# An antibody against a bacterial system killer suppression protein

An asparagine on one of the target's helices stands out in this site, because the starting antibody gathers its CDR-H2 loop around it. The target is a bacterial system killer suppression protein, possibly just one domain of it, and the binder is an antibody Fv. All structures and outcomes here come from computation, and none from experiment.

Target sequence: MDINFATQKLTKIFNSEKLLRKEYGSENVRIIIRRMMVLRAAPTLEDVSHRPPERRHELKRARKGKFTVDLKQPYRLIFKPNHKPLPKKDDGGIDIKRVTAITILGVEDYH

Starting antibody: VH: QVQLQHSGGGLEQPGGSLRISCAASGFTFDGNQYSWVRQAPGKGLQWVSTIYILFLPIHYADSVRGRFTVSRDTSKNMVYLQMNSLRVEDTALYYCVKSHDYLDFWGQGTLVTVSS VL: DIQMTQSPATLSVSPGETVTLSCRASQSVEDDVAWYRHKAGQAPMILVSGGYTRASGAPARFSGSGYGTEFTLTITSLQSEDFAVYYCLQDHSHSKTFGQGTKVEVK

Predicted complex (target, then binder):
């Protein structure tokens, strides 16, 4: 999928292994790089596994429309579809089969 | 030691196309971006585009979006700027810049002249 | 785009003087500002990054300050190579923007 970043700061950090390591620590860097490579190689968001190790899922309530993949627990990589308009199924949900571009929002701790 | 070698500048007509390039040497994989910056005669510095190395997001100045394309050959440590639909206002000295963060390492530039 | 406005446009000074150059952003750019010296016939040289961090290889006479919208570059004891054009840059947004430049010339 095509990958962009919410801020210039995220763009700089995620595109430098050195800055990723400084920001997130050595173990998370390796996992972040693997997840980013999976996201970039996947043709659509559907092709990103909902099973371990990625465990791709959509967030709920106020955060509906945002997605995560797992990093080292309790951390997750958060992103959203980058389409206008958003591809929708007949039920109004996001059609992940047609999501081909995403925006990385950052790394979050889900406690 | 970082060196950026420019090539491909010259004279072109309005509406024409030109590709300029930059070869990087003395680097390991330690920079996160290449940028193009230009300076028109008697004018200041203007950022043109940036390509990031790891996950390849590309950003363009509005004045060149849709006309210019930046690309990279990682096996040759080359960065390219394909300039299409050239205009007289694209006349400038074009700098290749390799960076860790800000615009750190500058080449000496190549001149692009667009005139009829 | 975020606009960067430099002042003064031109500064006439003697060697050995201390000067302060100003740069103002149209909106907060936090500390995402760098300063450059551009001598005629040469590539620009980075002097300061992150608002205040002197770049590797930049002379100790250069210091930066600022946060948010207002930034300064101070040059103590001007040398002959310091008579040049100076640019500030914001790198806070995806579209990088230079100021219009300040020319420092010999009096």
């Amino acid at each position: 999928m095509d990958i962009n970043f919410a801020t210039q700061k995220l763009t700089k950090i995620f595109n430098s292994e050195k800055l990723l390591r400084k920001e997130y620590g050595s173990e998370n860097v390796r996992i972040i790089i693997r997840r980013m490579m999976v996201l970039r190689a996947a043709p659509t968001l559907e092709d990103v596994s909902h099973r371990p190790p990625e465990r791709r899922h959509e967030l709920k309530r106020a955060r509906k429309g945002k997605f995560t993949v797992d990093l080292k627990q309790p951390y997750r990589l958060i992103f959203k579809p980058n389409h206008k308009p958003l591809p929708k199924k007949d039920d109004g949900g996001i059609d992940i089969k047609r999501v081909t571009a995403i925006t990385i929002l950052g790394v979050e701790d889900y406690h | 030691q970082v060196q950026l070698q420019h090539s491909g500048g010259g004279l072109e007509q309005p509406g024409g196309s030109l590709r300029i390039s930059c070869a990087a040497s003395g680097f390991t994989f330690d920079g996160n971006q290449y940028s193009w910056v230009r300076q028109a005669p008697g004018k200041g510095l203007q950022w043109v585009s940036t390509i990031y190395i790891l996950f390849l997001p590309i950003h363009y100045a509005d004045s060149v979006r849709g006309r210019f394309t930046v690309s990279r050959d990682t096996s040759k440590n080359m960065v390219y700027l394909q300039m299409n639909s050239l205009r007289v206002e694209d006349t400038a000295l074009y700098y290749c810049v390799k960076s860790h963060d800000y615009l750190d390492f500058w080449g000496q530039g190549t001149l692009v002249t667009v005139s009829s | 785009d975020i606009q960067m406005t430099q002042s003064p446009a031109t500064l006439s000074v003697s060697p050995g003087e201390t000067v302060t150059l100003s740069c103002r952003a149209s909106q907060s750019v936090e500390d995402d500002v760098a300063w450059y010296r551009h001598k005629a016939g040469q590539a620009p040289m980075i002097l300061v990054s992150g608002g205040y961090t002197r770049a590797s290889g930049a002379p100790a006479r250069f210091s930066g300050s600022g946060y948010g919208t207002e930034f300064t570059l101070t040059i103590t004891s001007l040398q002959s190579e310091d008579f040049a054009v100076y640019y500030c840059l914001q790198d806070h947004s995806h579209s990088k923007t230079f100021g219009q430049g300040t020319k420092v010339e010999v009096k």

Heavy-chain residues carry the prefix H:, light-chain residues carry L:, and target residues have no prefix. Numbering runs sequentially along each chain, not by an antibody scheme.

That asparagine is Asn15, and H:Tyr52, H:Leu54 and H:Phe55 all touch it. Nearby, H:Asp101 and L:Asp91 form salt bridges with Lys12, while H:His59 and L:His94 make hydrogen bonds near the target's N-terminus. Each design below makes one substitution in the baseline, meaning the best design up to that point.

## The CDR3 loops at the rim

Q: Is the L:S93D design expected to keep, gain or lose binding to the target?

A: It is likely to lose binding. L:Ser93, in CDR-L3, only grazes Gln8, and with aspartate there the complex cannot be placed reliably. So faint a contact does not explain the loss, although an extra negative charge close to L:Asp91 may be unwelcome. The serine stays.

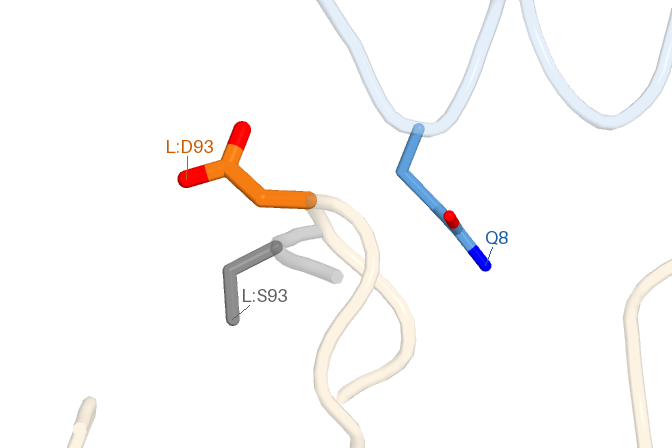
L:S93D near Gln8, laid onto the baseline's pose, with the old side chain in gray, the new one in orange and the target in blue. The close-ups each come from a single predicted structure, whose polar contacts are dashed; the text goes by what most predictions agree on, which may be fewer bonds.

Q: Does H:H100E do anything to binding at all?

A: Yes, it is predicted to strengthen it. H:His100, in CDR-H3, brushes Leu19, and the glutamate brushes both Lys18 and Leu19. No salt bridge appears, so any benefit from placing an acid near the lysine is probably a longer-range attraction. This design becomes the baseline.

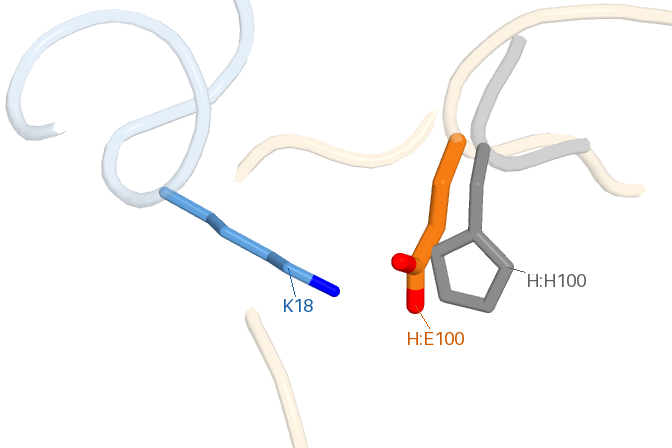
H:H100E beside Lys18.

## CDR-H2, from Asn4 to Asn15

Q: Does H:H59Q strengthen or weaken the complex with the target?

A: It weakens it greatly, according to the prediction. H:His59, in CDR-H2, hydrogen-bonds to Asn4 on a target strand, and the glutamine design has no dependable pose. Glutamine can also make hydrogen bonds, so the shape and rigidity of the histidine ring may matter here. The baseline is unchanged.

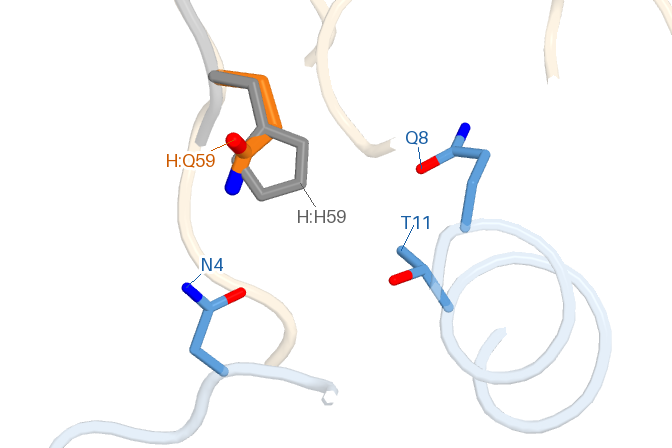
H:H59Q laid onto the baseline's pose, with Asn4, Gln8 and Thr11.

Q: Should we expect H:L54Q to keep, gain or lose binding?

A: Expect it to lose binding. H:Leu54 rests against Asn15, and with glutamine the model no longer settles on an arrangement of the complex. A polar partner might seem natural for an asparagine, but leucine's compact, branched shape appears to fit better. Leucine is kept.

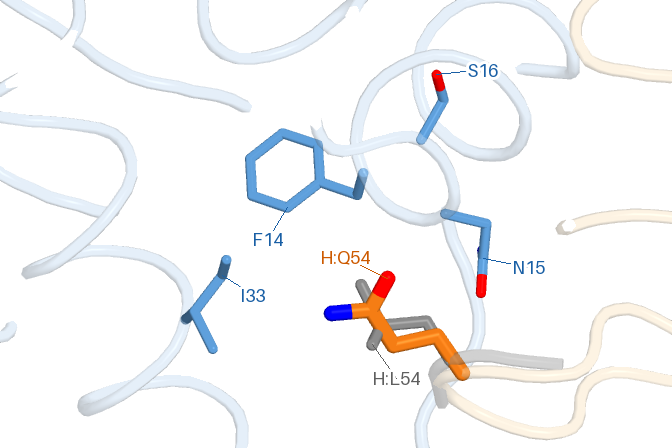
H:L54Q with Phe14, Asn15, Ser16 and Ile33.

Q: Does H:F55W make any difference to binding?

A: Yes, modelled binding is stronger. In the baseline, H:Phe55 lies against Phe14 and Met36, and its backbone hydrogen-bonds to Asn15 and Arg40. Tryptophan spreads across Phe5, Phe14, Asn15, Ile33, Met36, Met37 and Arg40. It keeps the backbone bond to Asn15, though not the one to Arg40, and adds a hydrogen bond to the backbone of Phe14.

The larger ring probably fills this mostly nonpolar pocket more completely, and its NH offers a donor that phenylalanine lacks. Elsewhere, H:Asn32 gains a hydrogen bond to the Lys12 backbone and the H:Leu54 backbone gains one to Asn15, while L:Asp91 stops packing against Lys12. The tryptophan joins the baseline.

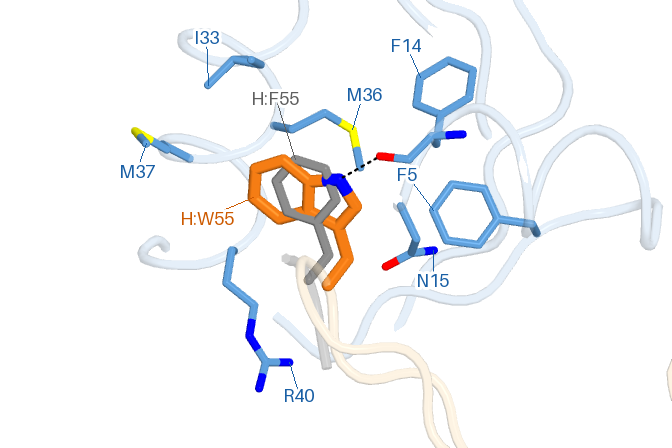
H:F55W among Phe5, Phe14, Asn15, Ile33, Met36, Met37 and Arg40.

Q: Is the complex stronger or weaker with H:Y52F?

A: Neither, as computed binding is about the same. H:Tyr52 hydrogen-bonds to Gln8 and leans on Thr11 and Asn15. Phenylalanine gives up that bond but keeps the packing and extends it to Lys12. The bond from H:His59 to Asn4 also disappears. The hydroxyl therefore seems dispensable, but with nothing gained, the baseline keeps tyrosine.

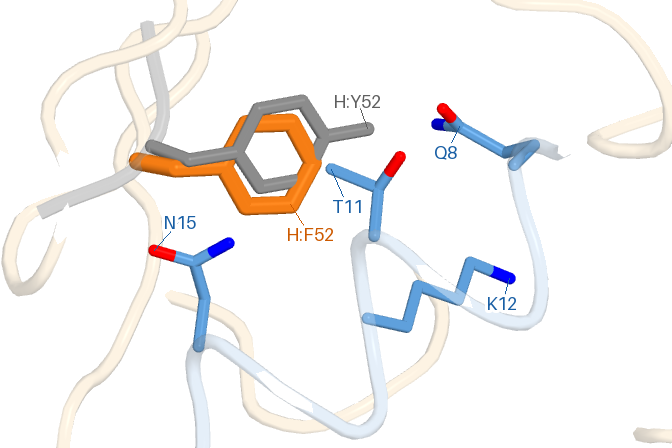
H:Y52F with Gln8, Thr11, Lys12 and Asn15.

Q: Is H:W55E likely to keep, gain or lose binding?

A: It is likely to lose a great deal. The tryptophan covers the pocket around Phe14, Ile33 and the methionines, and its replacement leaves no trustworthy pose. Glutamate presumably cannot fill that space, and burying its charge among nonpolar side chains would be costly, even with Arg40 nearby. Tryptophan remains.

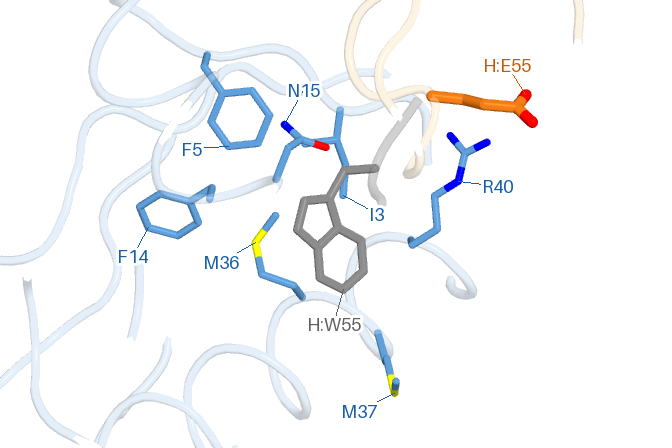
H:W55E laid onto the baseline's pose, with Ile3, Phe5, Phe14, Asn15, Met36, Met37 and Arg40.

Q: Does H:L54Y affect binding at all?

A: Yes, it is predicted to weaken it sharply. Like leucine, tyrosine packs against Asn15 and bonds to it through the backbone, so the local contacts do not explain the drop. Farther away, H:Asn32 loses its hydrogen bond to the Lys12 backbone and H:His59 loses its bond to Asn4. The bulky ring may shift how the antibody sits. This substitution is dropped.

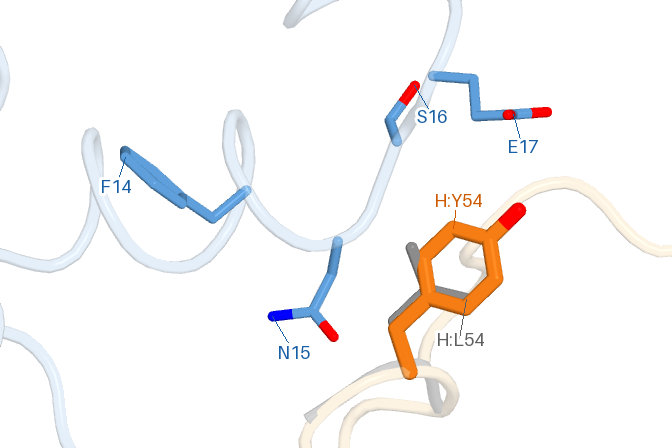
H:L54Y with Phe14, Asn15, Ser16 and Glu17.

Q: Does H:Y52S strengthen or weaken the complex?

A: It weakens the modelled complex severely. Tyrosine reaches Gln8, Thr11 and Asn15, whereas the serine design cannot be positioned with any certainty. Serine retains a hydroxyl but no ring, the reverse of phenylalanine. Together, these designs suggest that the ring lying on the target's helix is what counts. The baseline stands.

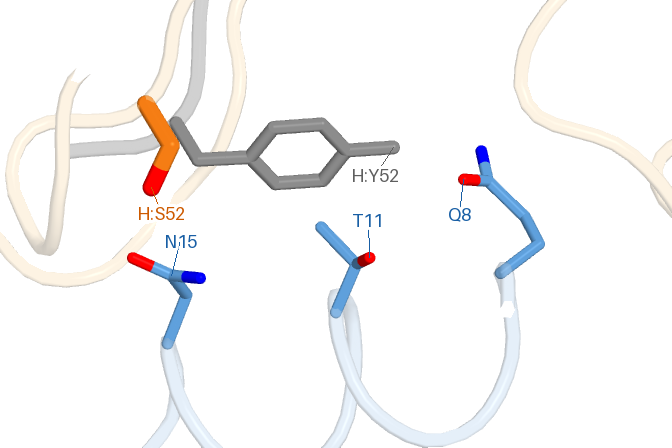
H:Y52S laid onto the baseline's pose, with Gln8, Thr11 and Asn15.

Q: Would H:H59S be expected to keep, gain or lose binding?

A: A large loss is expected. Histidine bonds to Asn4, and with serine, as with glutamine, the pose is uncertain. That hydrogen bond is unlikely to be the whole reason, since it vanishes in H:Y52F at no clear cost. The ring may also fill space or support the loop. Histidine is retained.

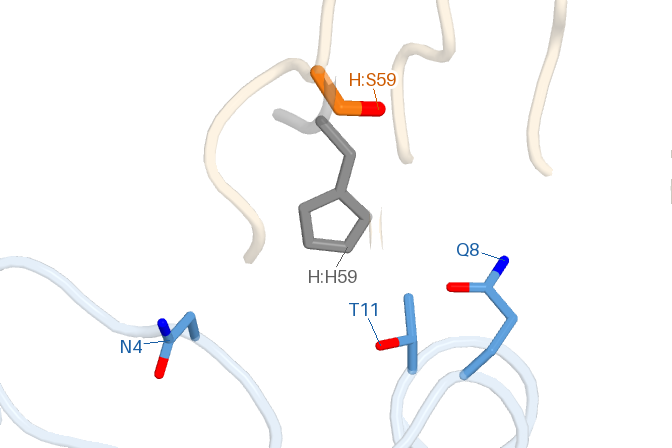
H:H59S with Asn4, Gln8 and Thr11.

## Along the helix from Gln8 to Glu17

Q: Does L:H94N do anything to binding?

A: Yes, the prediction is weaker binding. L:His94, in CDR-L3, hydrogen-bonds to Gln8 and the backbone of Phe5, and sits against Thr7. Asparagine only skims Phe5 and Gln8. It can mimic some of histidine's polar chemistry, but seems too small to bridge these partners. The baseline keeps histidine.

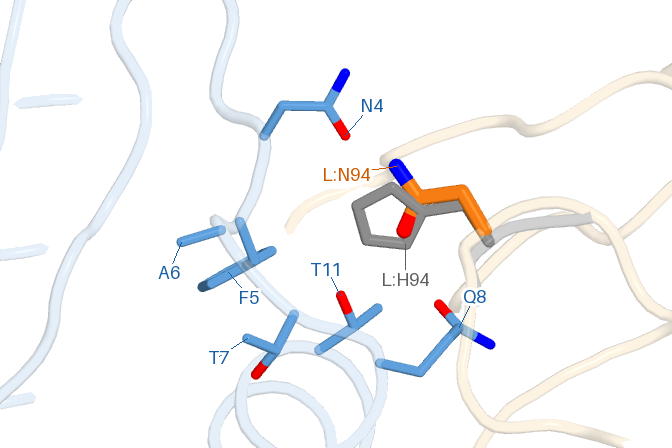
L:H94N with Asn4, Phe5, Ala6, Thr7, Gln8 and Thr11.

Q: Does H:L54F make the complex stronger or weaker?

A: Much weaker, by the computation. Phenylalanine still packs against Asn15 but lacks the backbone hydrogen bond seen with leucine. Tyrosine keeps that bond and also fares very poorly, so the shared aromatic bulk is the more plausible cause. Leucine stays in place.

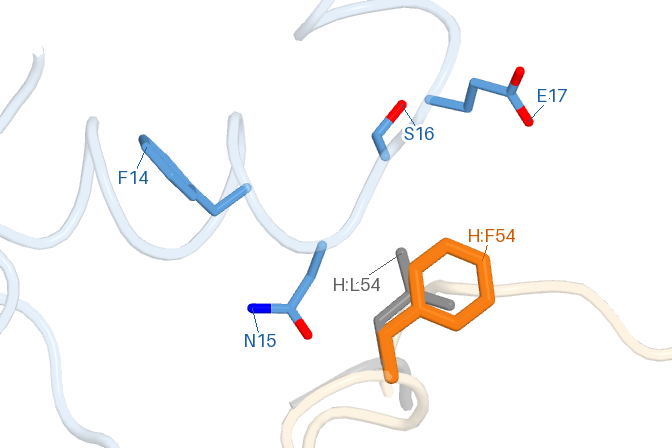
H:L54F with Phe14, Asn15, Ser16 and Glu17.

Q: Is the H:Y102P design expected to keep, gain or lose binding?

A: It is likely to keep it. H:Tyr102, in CDR-H3, has only a glancing contact with Lys12, and proline makes no lasting contact. Around it, H:Pro57 meets Asn15, H:Glu100 hydrogen-bonds to Ser16, and L:Asp32 forms a salt bridge with Lys12. Meanwhile, H:Asn32 and H:Asp101 lose hydrogen bonds to Lys12, and H:Leu54 loses its bond to Asn15. These changes appear to cancel, and the proline is not carried forward.

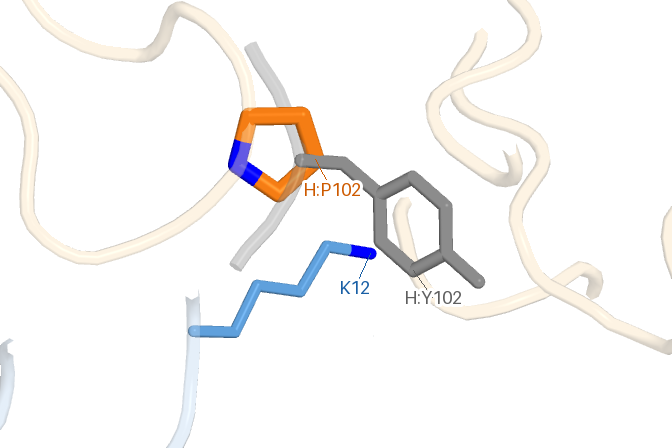
H:Y102P near Lys12.

## The flanks of CDR-H2 and the Lys12 region

Q: Does H:I58K change binding at all?

A: Yes, it is predicted to strengthen it. H:Ile58, in CDR-H2, has no consistent contact with the target, and lysine merely brushes Asn4. Elsewhere, H:Pro57 now packs against Asn15 and H:Asp101 against Lys12. H:Asn32 loses its contacts with Lys12 and Asn15, and H:Leu54 loses its backbone bond to Asn15. The contacts give no clear explanation, though a small adjustment of the loop is possible. This design becomes the baseline.

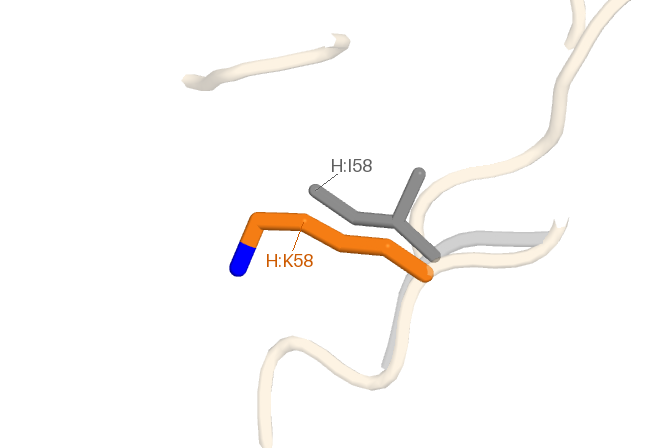
H:I58K, with no target residue close enough to be drawn.

Q: Does H:L54R strengthen or weaken the complex?

A: The prediction is that it weakens it. Arginine preserves leucine's packing against Asn15 and adds a salt bridge with Glu17. H:Trp55 gains contact with Arg40, while H:Asp101 no longer packs against Lys12. An exposed salt bridge often adds little, and here it apparently fails to make up for losing leucine's compact fit. The baseline is unchanged.

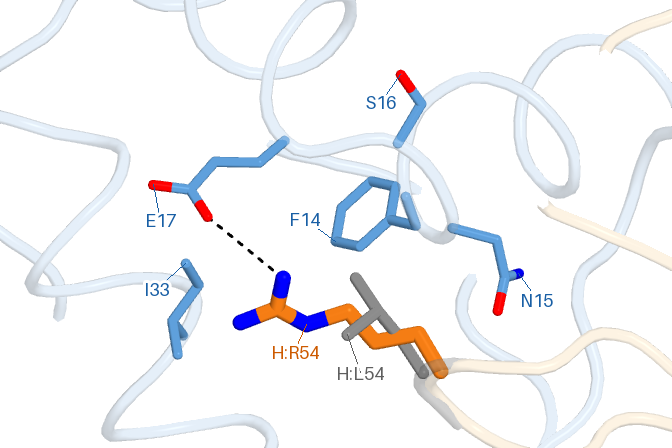
H:L54R with Phe14, Asn15, Ser16, Glu17 and Ile33.

Q: Should L:D91W be expected to keep, gain or lose binding?

A: It is likely to lose binding by a wide margin. L:Asp91, in CDR-L3, hydrogen-bonds to Gln8 and forms a salt bridge with Lys12, while tryptophan hardly engages either. L:His94 gains packing against Gln8 but loses its bond to the Phe5 backbone, and H:His59 loses its bond to Asn4. A large neutral ring probably both removes the charge pairing and disturbs the neighbouring polar network. Aspartate stays.

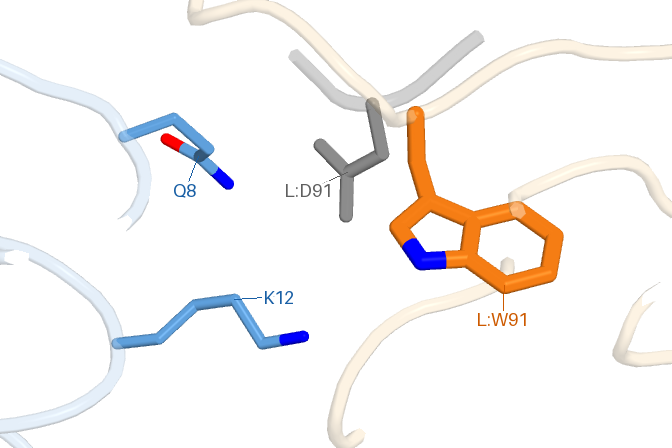
L:D91W with Gln8 and Lys12.

## The whole interface

The best design overall combines H:H100E, H:F55W and H:I58K. It is predicted to bind far better than the starting antibody, and its interface is modelled with confidence.

Final antibody: VH: QVQLQHSGGGLEQPGGSLRISCAASGFTFDGNQYSWVRQAPGKGLQWVSTIYILWLPKHYADSVRGRFTVSRDTSKNMVYLQMNSLRVEDTALYYCVKSEDYLDFWGQGTLVTVSS VL: DIQMTQSPATLSVSPGETVTLSCRASQSVEDDVAWYRHKAGQAPMILVSGGYTRASGAPARFSGSGYGTEFTLTITSLQSEDFAVYYCLQDHSHSKTFGQGTKVEVK

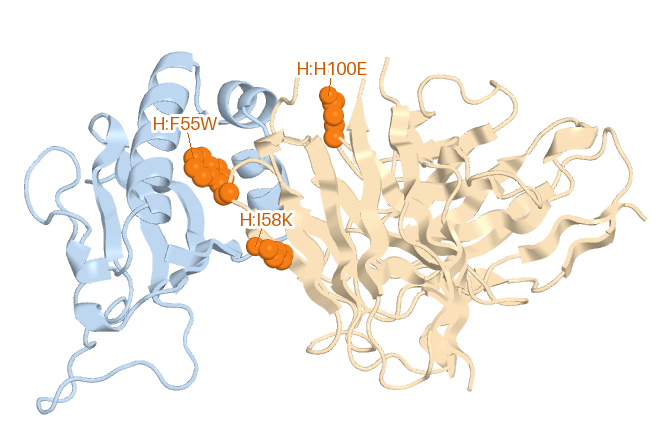
The final complex, with the target in pale blue, the antibody in pale orange and the side chains that differ from the start as orange spheres.

The predictions favor a large aromatic at H:55, with tryptophan the best of those tried, to cover Phe5, Phe14, Ile33, Met36 and Met37 and bond to the Phe14 backbone. Around Asn15, they favor an aromatic ring at H:52, with or without a hydroxyl, and a compact leucine at H:54.

On the polar side, they favor histidines at H:59 and L:94, facing Asn4, the Phe5 backbone and Gln8, and an aspartate at L:91 for Gln8 and Lys12. H:Asp101 also pairs with Lys12, although no design tests it. At the rim, glutamate at H:100 and lysine at H:58 improve predicted binding with very little direct contact.

The same predictions argue against an acid at H:55 or L:93, aromatic or long polar side chains at H:54, removing the ring at H:52, smaller or more flexible replacements for either histidine, and a bulky neutral ring in place of L:Asp91.